Side-chain replacements in a minibinder against PhoB

The target is the phosphate regulon response regulator PhoB from Mucilaginibacter.

Target sequence: MNKAINETLKKILILEDNQDILEILSEWLTTAGYEVAAYDTVTDIIALTEAQQPDLVLIDYLLGGINGGEYCAQLKKHRTTGHIPVIMLSAHQRVIDSLGHYGWDAFVAKPFDLEYLTKRIDSLISE

Starting binder: SRLERRYRRGRRMFGRLHRDELHALRRVQAVGPGSPEYEDRLEKLREAYAEAALAYNFVEKLAERLAAQ

All structures and changes in binding here are computed predictions, not measurements.

Step 1. What happens when the starting binder takes arginine 16 to tyrosine, asparagine 57 to methionine and lysine 61 to histidine?

Result: A large predicted loss, so the start remains the running best. Originally, Arg16 forms a salt bridge with target Asp20, Asn57 hydrogen-bonds to target Asp113 and the Leu114 backbone, and Lys61 pairs with target Asp113 and Glu115. The variant cannot be placed reliably, but giving up these polar partners is a plausible cause.

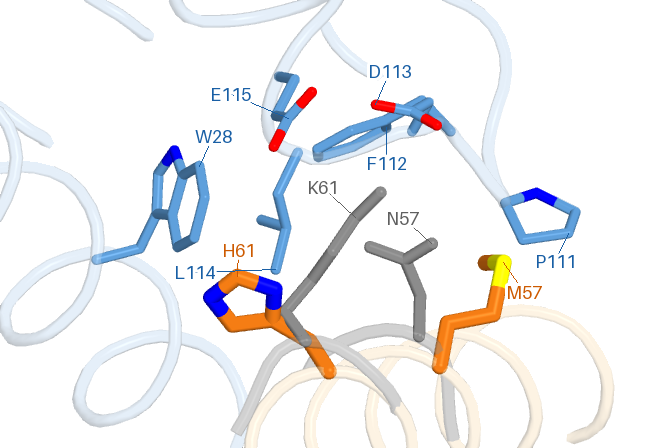
Lysine 61 to histidine and asparagine 57 to methionine near target Asp113 and Glu115, with old side chains gray, new ones orange and target residues blue. Dashes in these pictures mark polar contacts in a single prediction; the discussion ignores those that don't recur across predictions.

Step 2. How does the binder fare with arginine 6 to threonine in helix 1 and glutamate 51 to arginine in helix 2?

Result: It comes out ahead in the prediction and becomes the running best. Thr6 gives up a salt bridge with target Glu27. Arg51 still lies against target Asn18 and Ile21, without the hydrogen bond to Asn18. Removing a negative charge from beside target Glu16 may explain the gain.

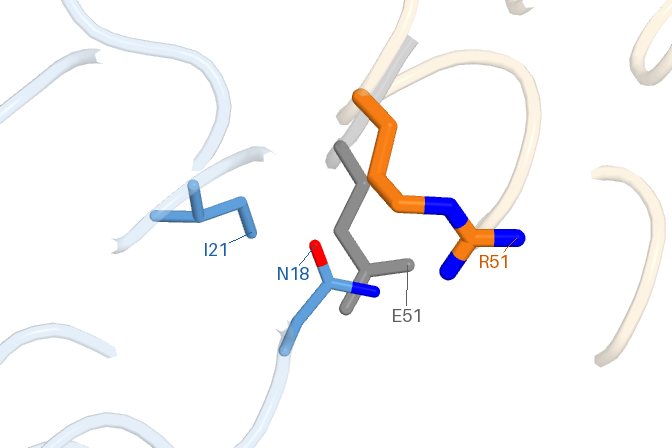
Glutamate 51 to arginine beside target Asn18 and Ile21.

Step 3. What follows from arginine 2 to methionine and leucine 54 to glutamate?

Result: The predicted effect is strongly negative, and no dependable bound arrangement emerges. Binder Arg2 has no steady partner at this stage, whereas Leu54 sits among target Ile21, Ile24, Phe112 and Leu114. Burying a charge in that hydrophobic patch is probably costly.

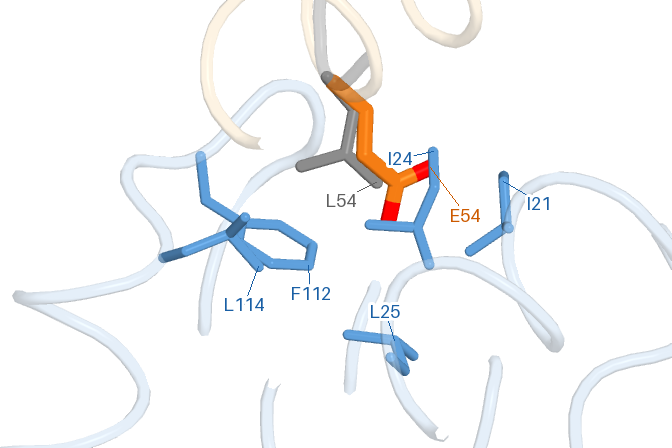
Leucine 54 to glutamate, overlaid on the earlier pose, near target Ile21, Ile24, Phe112 and Leu114.

Step 4. What about alanine 55 to methionine, phenylalanine 58 to tyrosine and arginine 65 to tryptophan, all in helix 2?

Result: The variant falls far behind in the prediction. Met55 presses against target Ile24, Tyr58 hydrogen-bonds to target Glu27, and Trp65 reaches target Thr31. Other contacts disappear, including the salt bridge from binder Lys61 to target Asp113, so the combined bulk may disturb the fit.

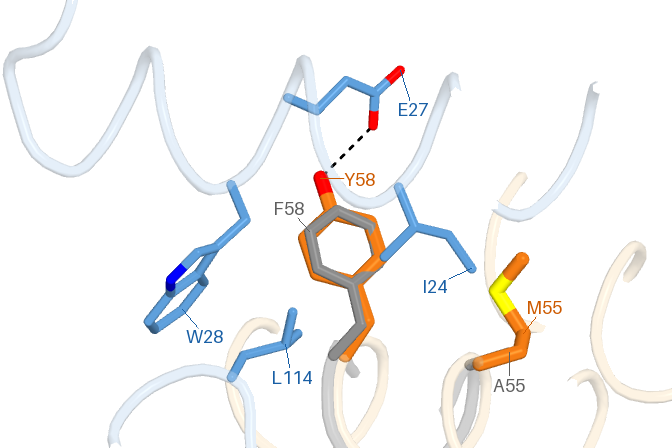
Phenylalanine 58 to tyrosine and alanine 55 to methionine near target Ile24, Glu27 and Trp28.

Step 5. What is the effect of methionine 13 to asparagine with arginine 51 to serine?

Result: A predicted loss. Met13 covers target Asp20, Glu23 and Ile24, while Asn13 only grazes Glu23. Ser51 hydrogen-bonds to target Asn18 but leaves Ile21. The lost packing seems to outweigh the added hydrogen bonding.

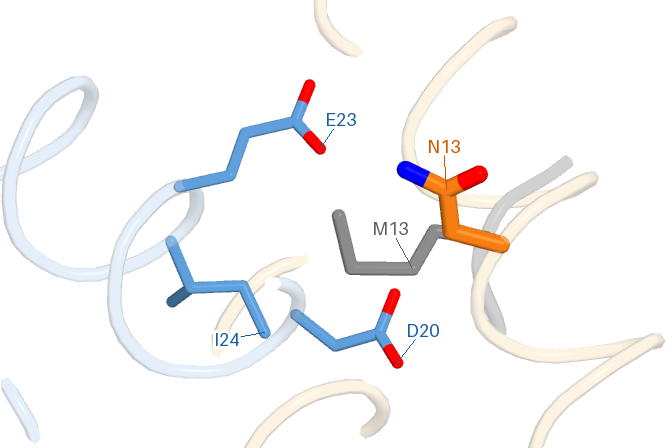
Methionine 13 to asparagine opposite target Asp20, Glu23 and Ile24.

Step 6. How do methionine 13 to isoleucine, arginine 51 to asparagine and leucine 54 to isoleucine fare?

Result: A predicted gain, and all three join the running best. Ile13 keeps methionine's partners, and Asn51 stays against target Ile21. Ile54 retains target Ile21 and Phe112 while trading Ile24 and Leu114 for Lys110 and Pro111. Its branched shape may suit that loop, though no single replacement can be credited.

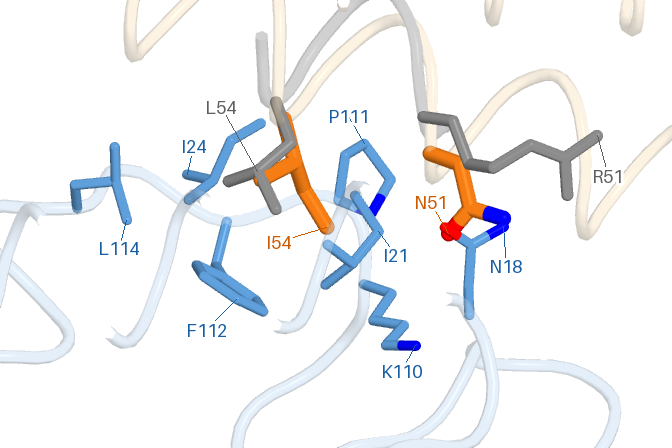
Leucine 54 to isoleucine and arginine 51 to asparagine near target Ile21, Lys110, Pro111 and Phe112.

Step 7. What happens with isoleucine 13 to histidine, leucine 17 to tyrosine and alanine 50 to glutamine?

Result: The predicted loss is large. His13 adds hydrogen bonds to target Asp20 and Glu23, and Tyr17 adds one to target Asn18. However, binder positions 49 and 50 both lose target Pro111. The new bonds, which compete with water, may not repay that lost packing.

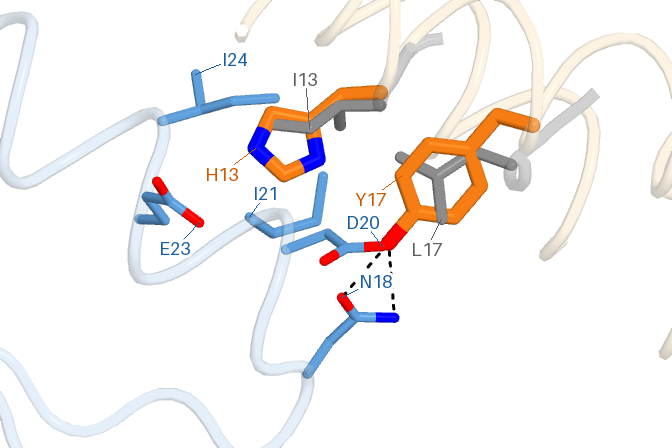
Isoleucine 13 to histidine and leucine 17 to tyrosine near target Asn18, Asp20 and Glu23.

Step 8. What comes of alanine 55 to serine, phenylalanine 58 to leucine and arginine 65 to methionine?

Result: This combination comes out far behind in the prediction. Ser55 rests on target Ile24, but Leu58 no longer reaches target Glu27, and position 65 moves from target Trp28 to Thr31. Poorer coverage of this target helix may be responsible.

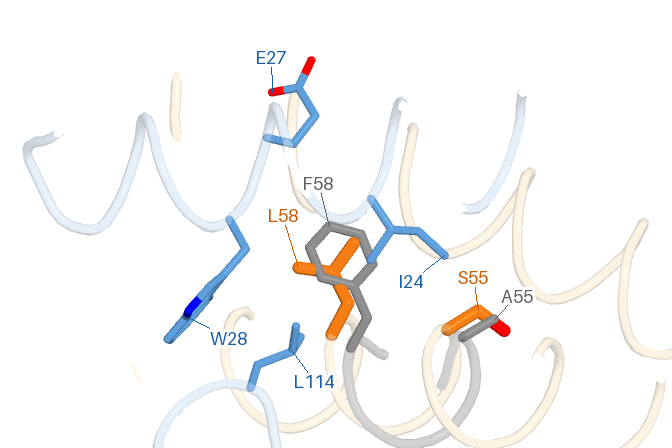
Phenylalanine 58 to leucine and alanine 55 to serine near target Ile24, Glu27 and Trp28.

Step 9. What if phenylalanine 58 to leucine comes with arginine 46 to methionine and glutamate 47 to lysine?

Result: The predicted effect is negative. Met46 only brushes target Gln93, while Lys47 gains a salt bridge to target Asp17 and a hydrogen bond to the Leu62 backbone. Leu58 again loses target Glu27, suggesting that an aromatic ring fills this site better.

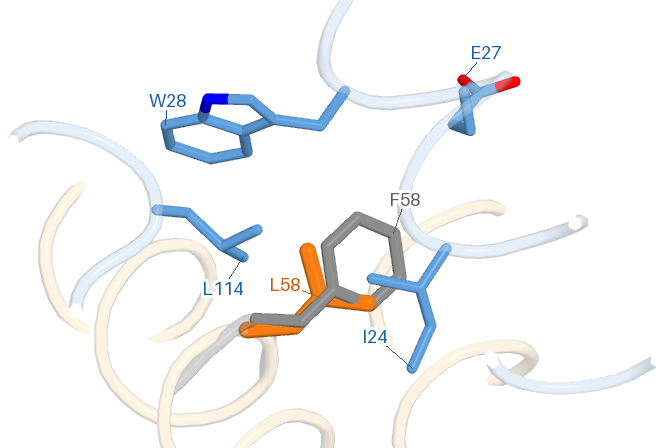
Phenylalanine 58 to leucine among target Ile24, Glu27, Trp28 and Leu114.

Step 10. How does the binder respond to glutamate 47 to tyrosine, isoleucine 54 to phenylalanine and phenylalanine 58 to isoleucine?

Result: A large predicted loss, with a placement too uncertain to show contacts. In the running best, Ile54 and Phe58 cover the target's hydrophobic patch, including Ile21, Trp28 and Phe112. Swapping them preserves hydrophobicity, so shape probably matters too, although Tyr47 may contribute.

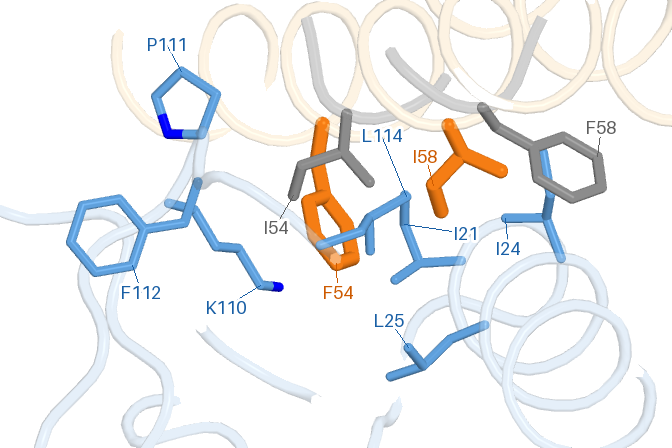
Isoleucine 54 to phenylalanine and phenylalanine 58 to isoleucine near target Ile21, Ile24, Phe112 and Leu114.

Step 11. What do glutamate 47 to phenylalanine and isoleucine 54 to threonine do?

Result: They put the design far behind in the prediction. Phe47 gains packing against target Leu62, Ala91 and His92, but Thr54 loses target Lys110 and Pro111, and binder Asn57 lets go of target Asp113. Threonine may be too small and polar for this site.

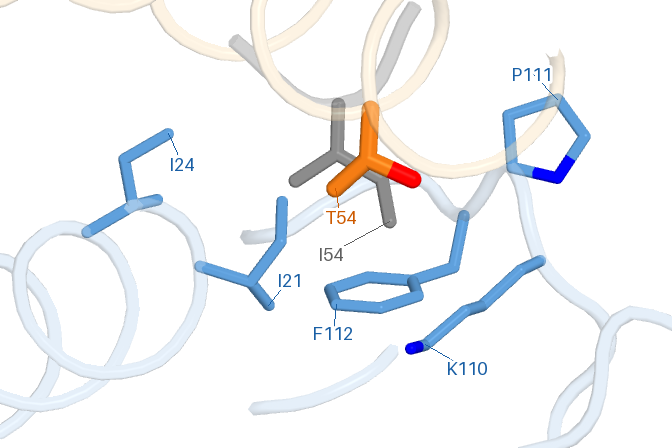
Isoleucine 54 to threonine near target Ile21, Lys110, Pro111 and Phe112.

Step 12. What about leucine 17 to arginine with glutamate 47 to lysine?

Result: The prediction is essentially unchanged, and neither is kept. Arg17 stays against target Asp20 and adds a salt bridge to it, while Lys47 pairs with target Asp17. The contacts do not explain why these bridges bring no gain.

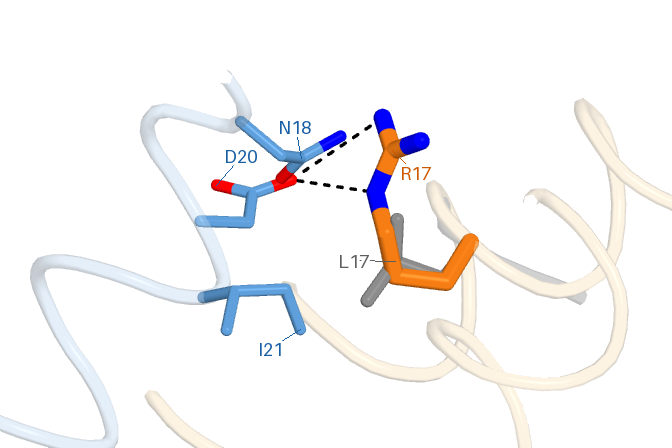
Leucine 17 to arginine beside target Asn18, Asp20 and Ile21.

Step 13. How do arginine 9 to lysine, glutamate 47 to arginine and phenylalanine 58 to tyrosine compare with the running best?

Result: They come out about level in the prediction and are not adopted. Lys9 keeps the salt bridge to target Glu23 but not Glu27, and position 47 still just skims target Leu62. Tyr58 preserves the ring's packing and hydrogen-bonds to target Glu27, perhaps compensating.

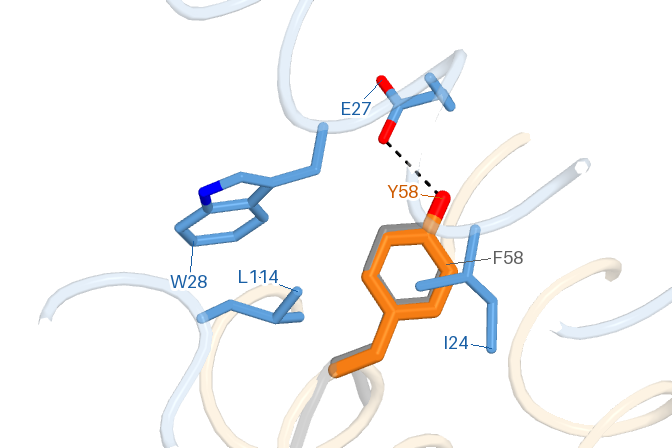
Phenylalanine 58 to tyrosine among target Ile24, Glu27, Trp28 and Leu114.

Step 14. What if arginine 2 to lysine accompanies arginine 9 to lysine and phenylalanine 58 to tyrosine?

Result: The predicted effect is roughly neutral, so the running best stands. Both arginines pair with target Glu27, and neither lysine does. Tyr58 again hydrogen-bonds to that glutamate, so the bridges appear either modest in value or replaceable.

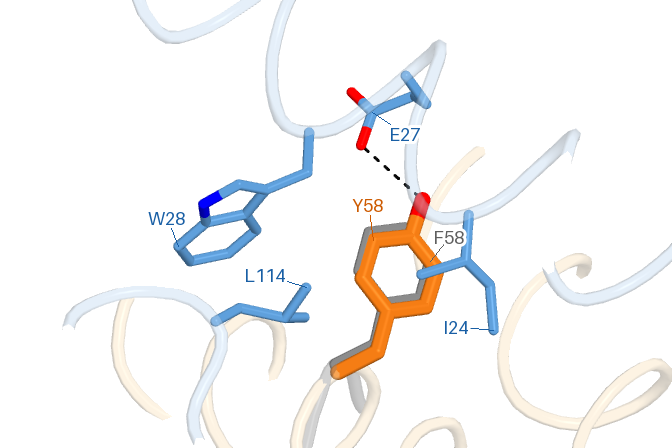
Phenylalanine 58 to tyrosine beside target Glu27 and Trp28.

Step 15. What follows from leucine 17 to threonine and asparagine 57 to leucine?

Result: The pair comes out behind in the prediction. Thr17 still touches target Asp20, but Leu57 cannot make asparagine's hydrogen bonds to target Asp113 and the Leu114 backbone. Binder Lys61 also loses its bridge to Asp113. This loop seems to need a polar partner.

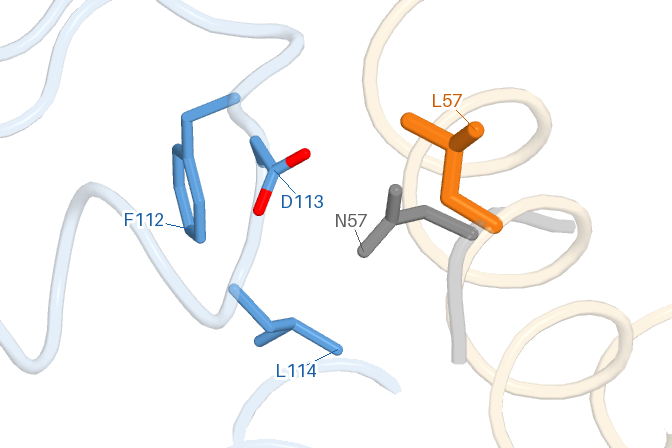
Asparagine 57 to leucine near target Phe112, Asp113 and Leu114.

Step 16. What happens with valine 28 to phenylalanine, asparagine 57 to aspartate and phenylalanine 58 to tyrosine?

Result: Predicted binding is about the same, and nothing carries forward. Binder position 28 has no steady contact either way, and Tyr58 bonds to target Glu27 as before. Asp57 brings a like charge near target Asp113 yet keeps the hydrogen bond to the Leu114 backbone, which may be the more important interaction.

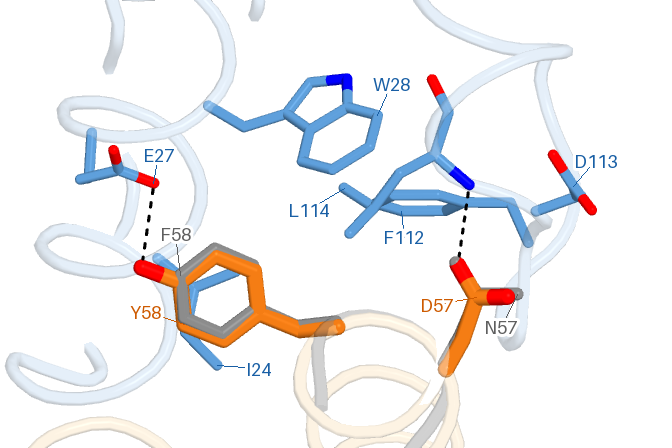
Phenylalanine 58 to tyrosine and asparagine 57 to aspartate near target Glu27, Asp113 and Leu114.

Step 17. What comes of histidine 18 to tyrosine, glutamate 43 to glutamine and phenylalanine 58 to tyrosine?

Result: The prediction is about even, leaving the running best in place. Binder position 18 has no steady partner, and position 43 stays at the fringe. Tyr58 gains its bond to target Glu27 while binder Arg2 loses its bridge there, possibly an equal trade.

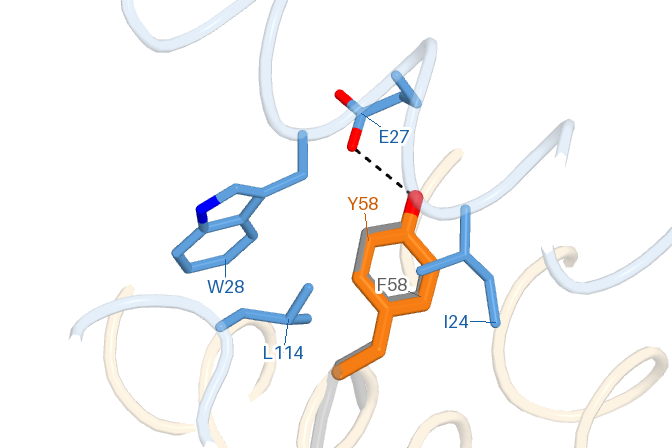
Phenylalanine 58 to tyrosine against target Ile24, Glu27, Trp28 and Leu114.

The best design overall comes from step 6 and is far ahead of the start in the prediction. It carries Thr6, Ile13, Asn51 and Ile54.

Final binder: SRLERTYRRGRRIFGRLHRDELHALRRVQAVGPGSPEYEDRLEKLREAYANAAIAYNFVEKLAERLAAQ

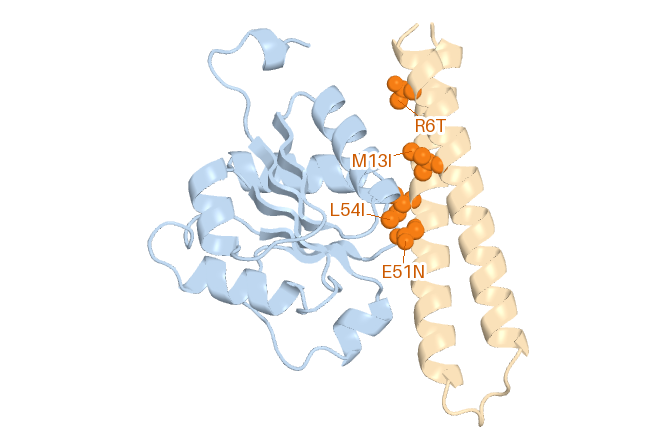
The final complex, with the target pale blue, the binder pale orange and side chains that differ from the start as orange spheres.

The predictions favor a closely fitted hydrophobic center on binder helix 2. Position 54 suits isoleucine or leucine against target Ile21 and Phe112, and position 58 suits phenylalanine or tyrosine against target Ile24, Glu27, Trp28 and Leu114. Binder Tyr49 and a small Ala50 cover target Pro111, while a nonpolar residue at 13 reaches target Ile24 from helix 1.

Around that center, they favor a non-acidic residue at 51 and a side chain at 57 that hydrogen-bonds to the target's Leu114 backbone. The better designs keep positive charges at 9, 16 and 61 facing the target's acidic residues, and Arg65 against target Trp28.

Because the replacements come in groups, these preferences are inferences. The predictions argue against charged, polar or aromatic residues at 54, aliphatic ones at 57 or 58, and extra peripheral contacts gained at the expense of central packing.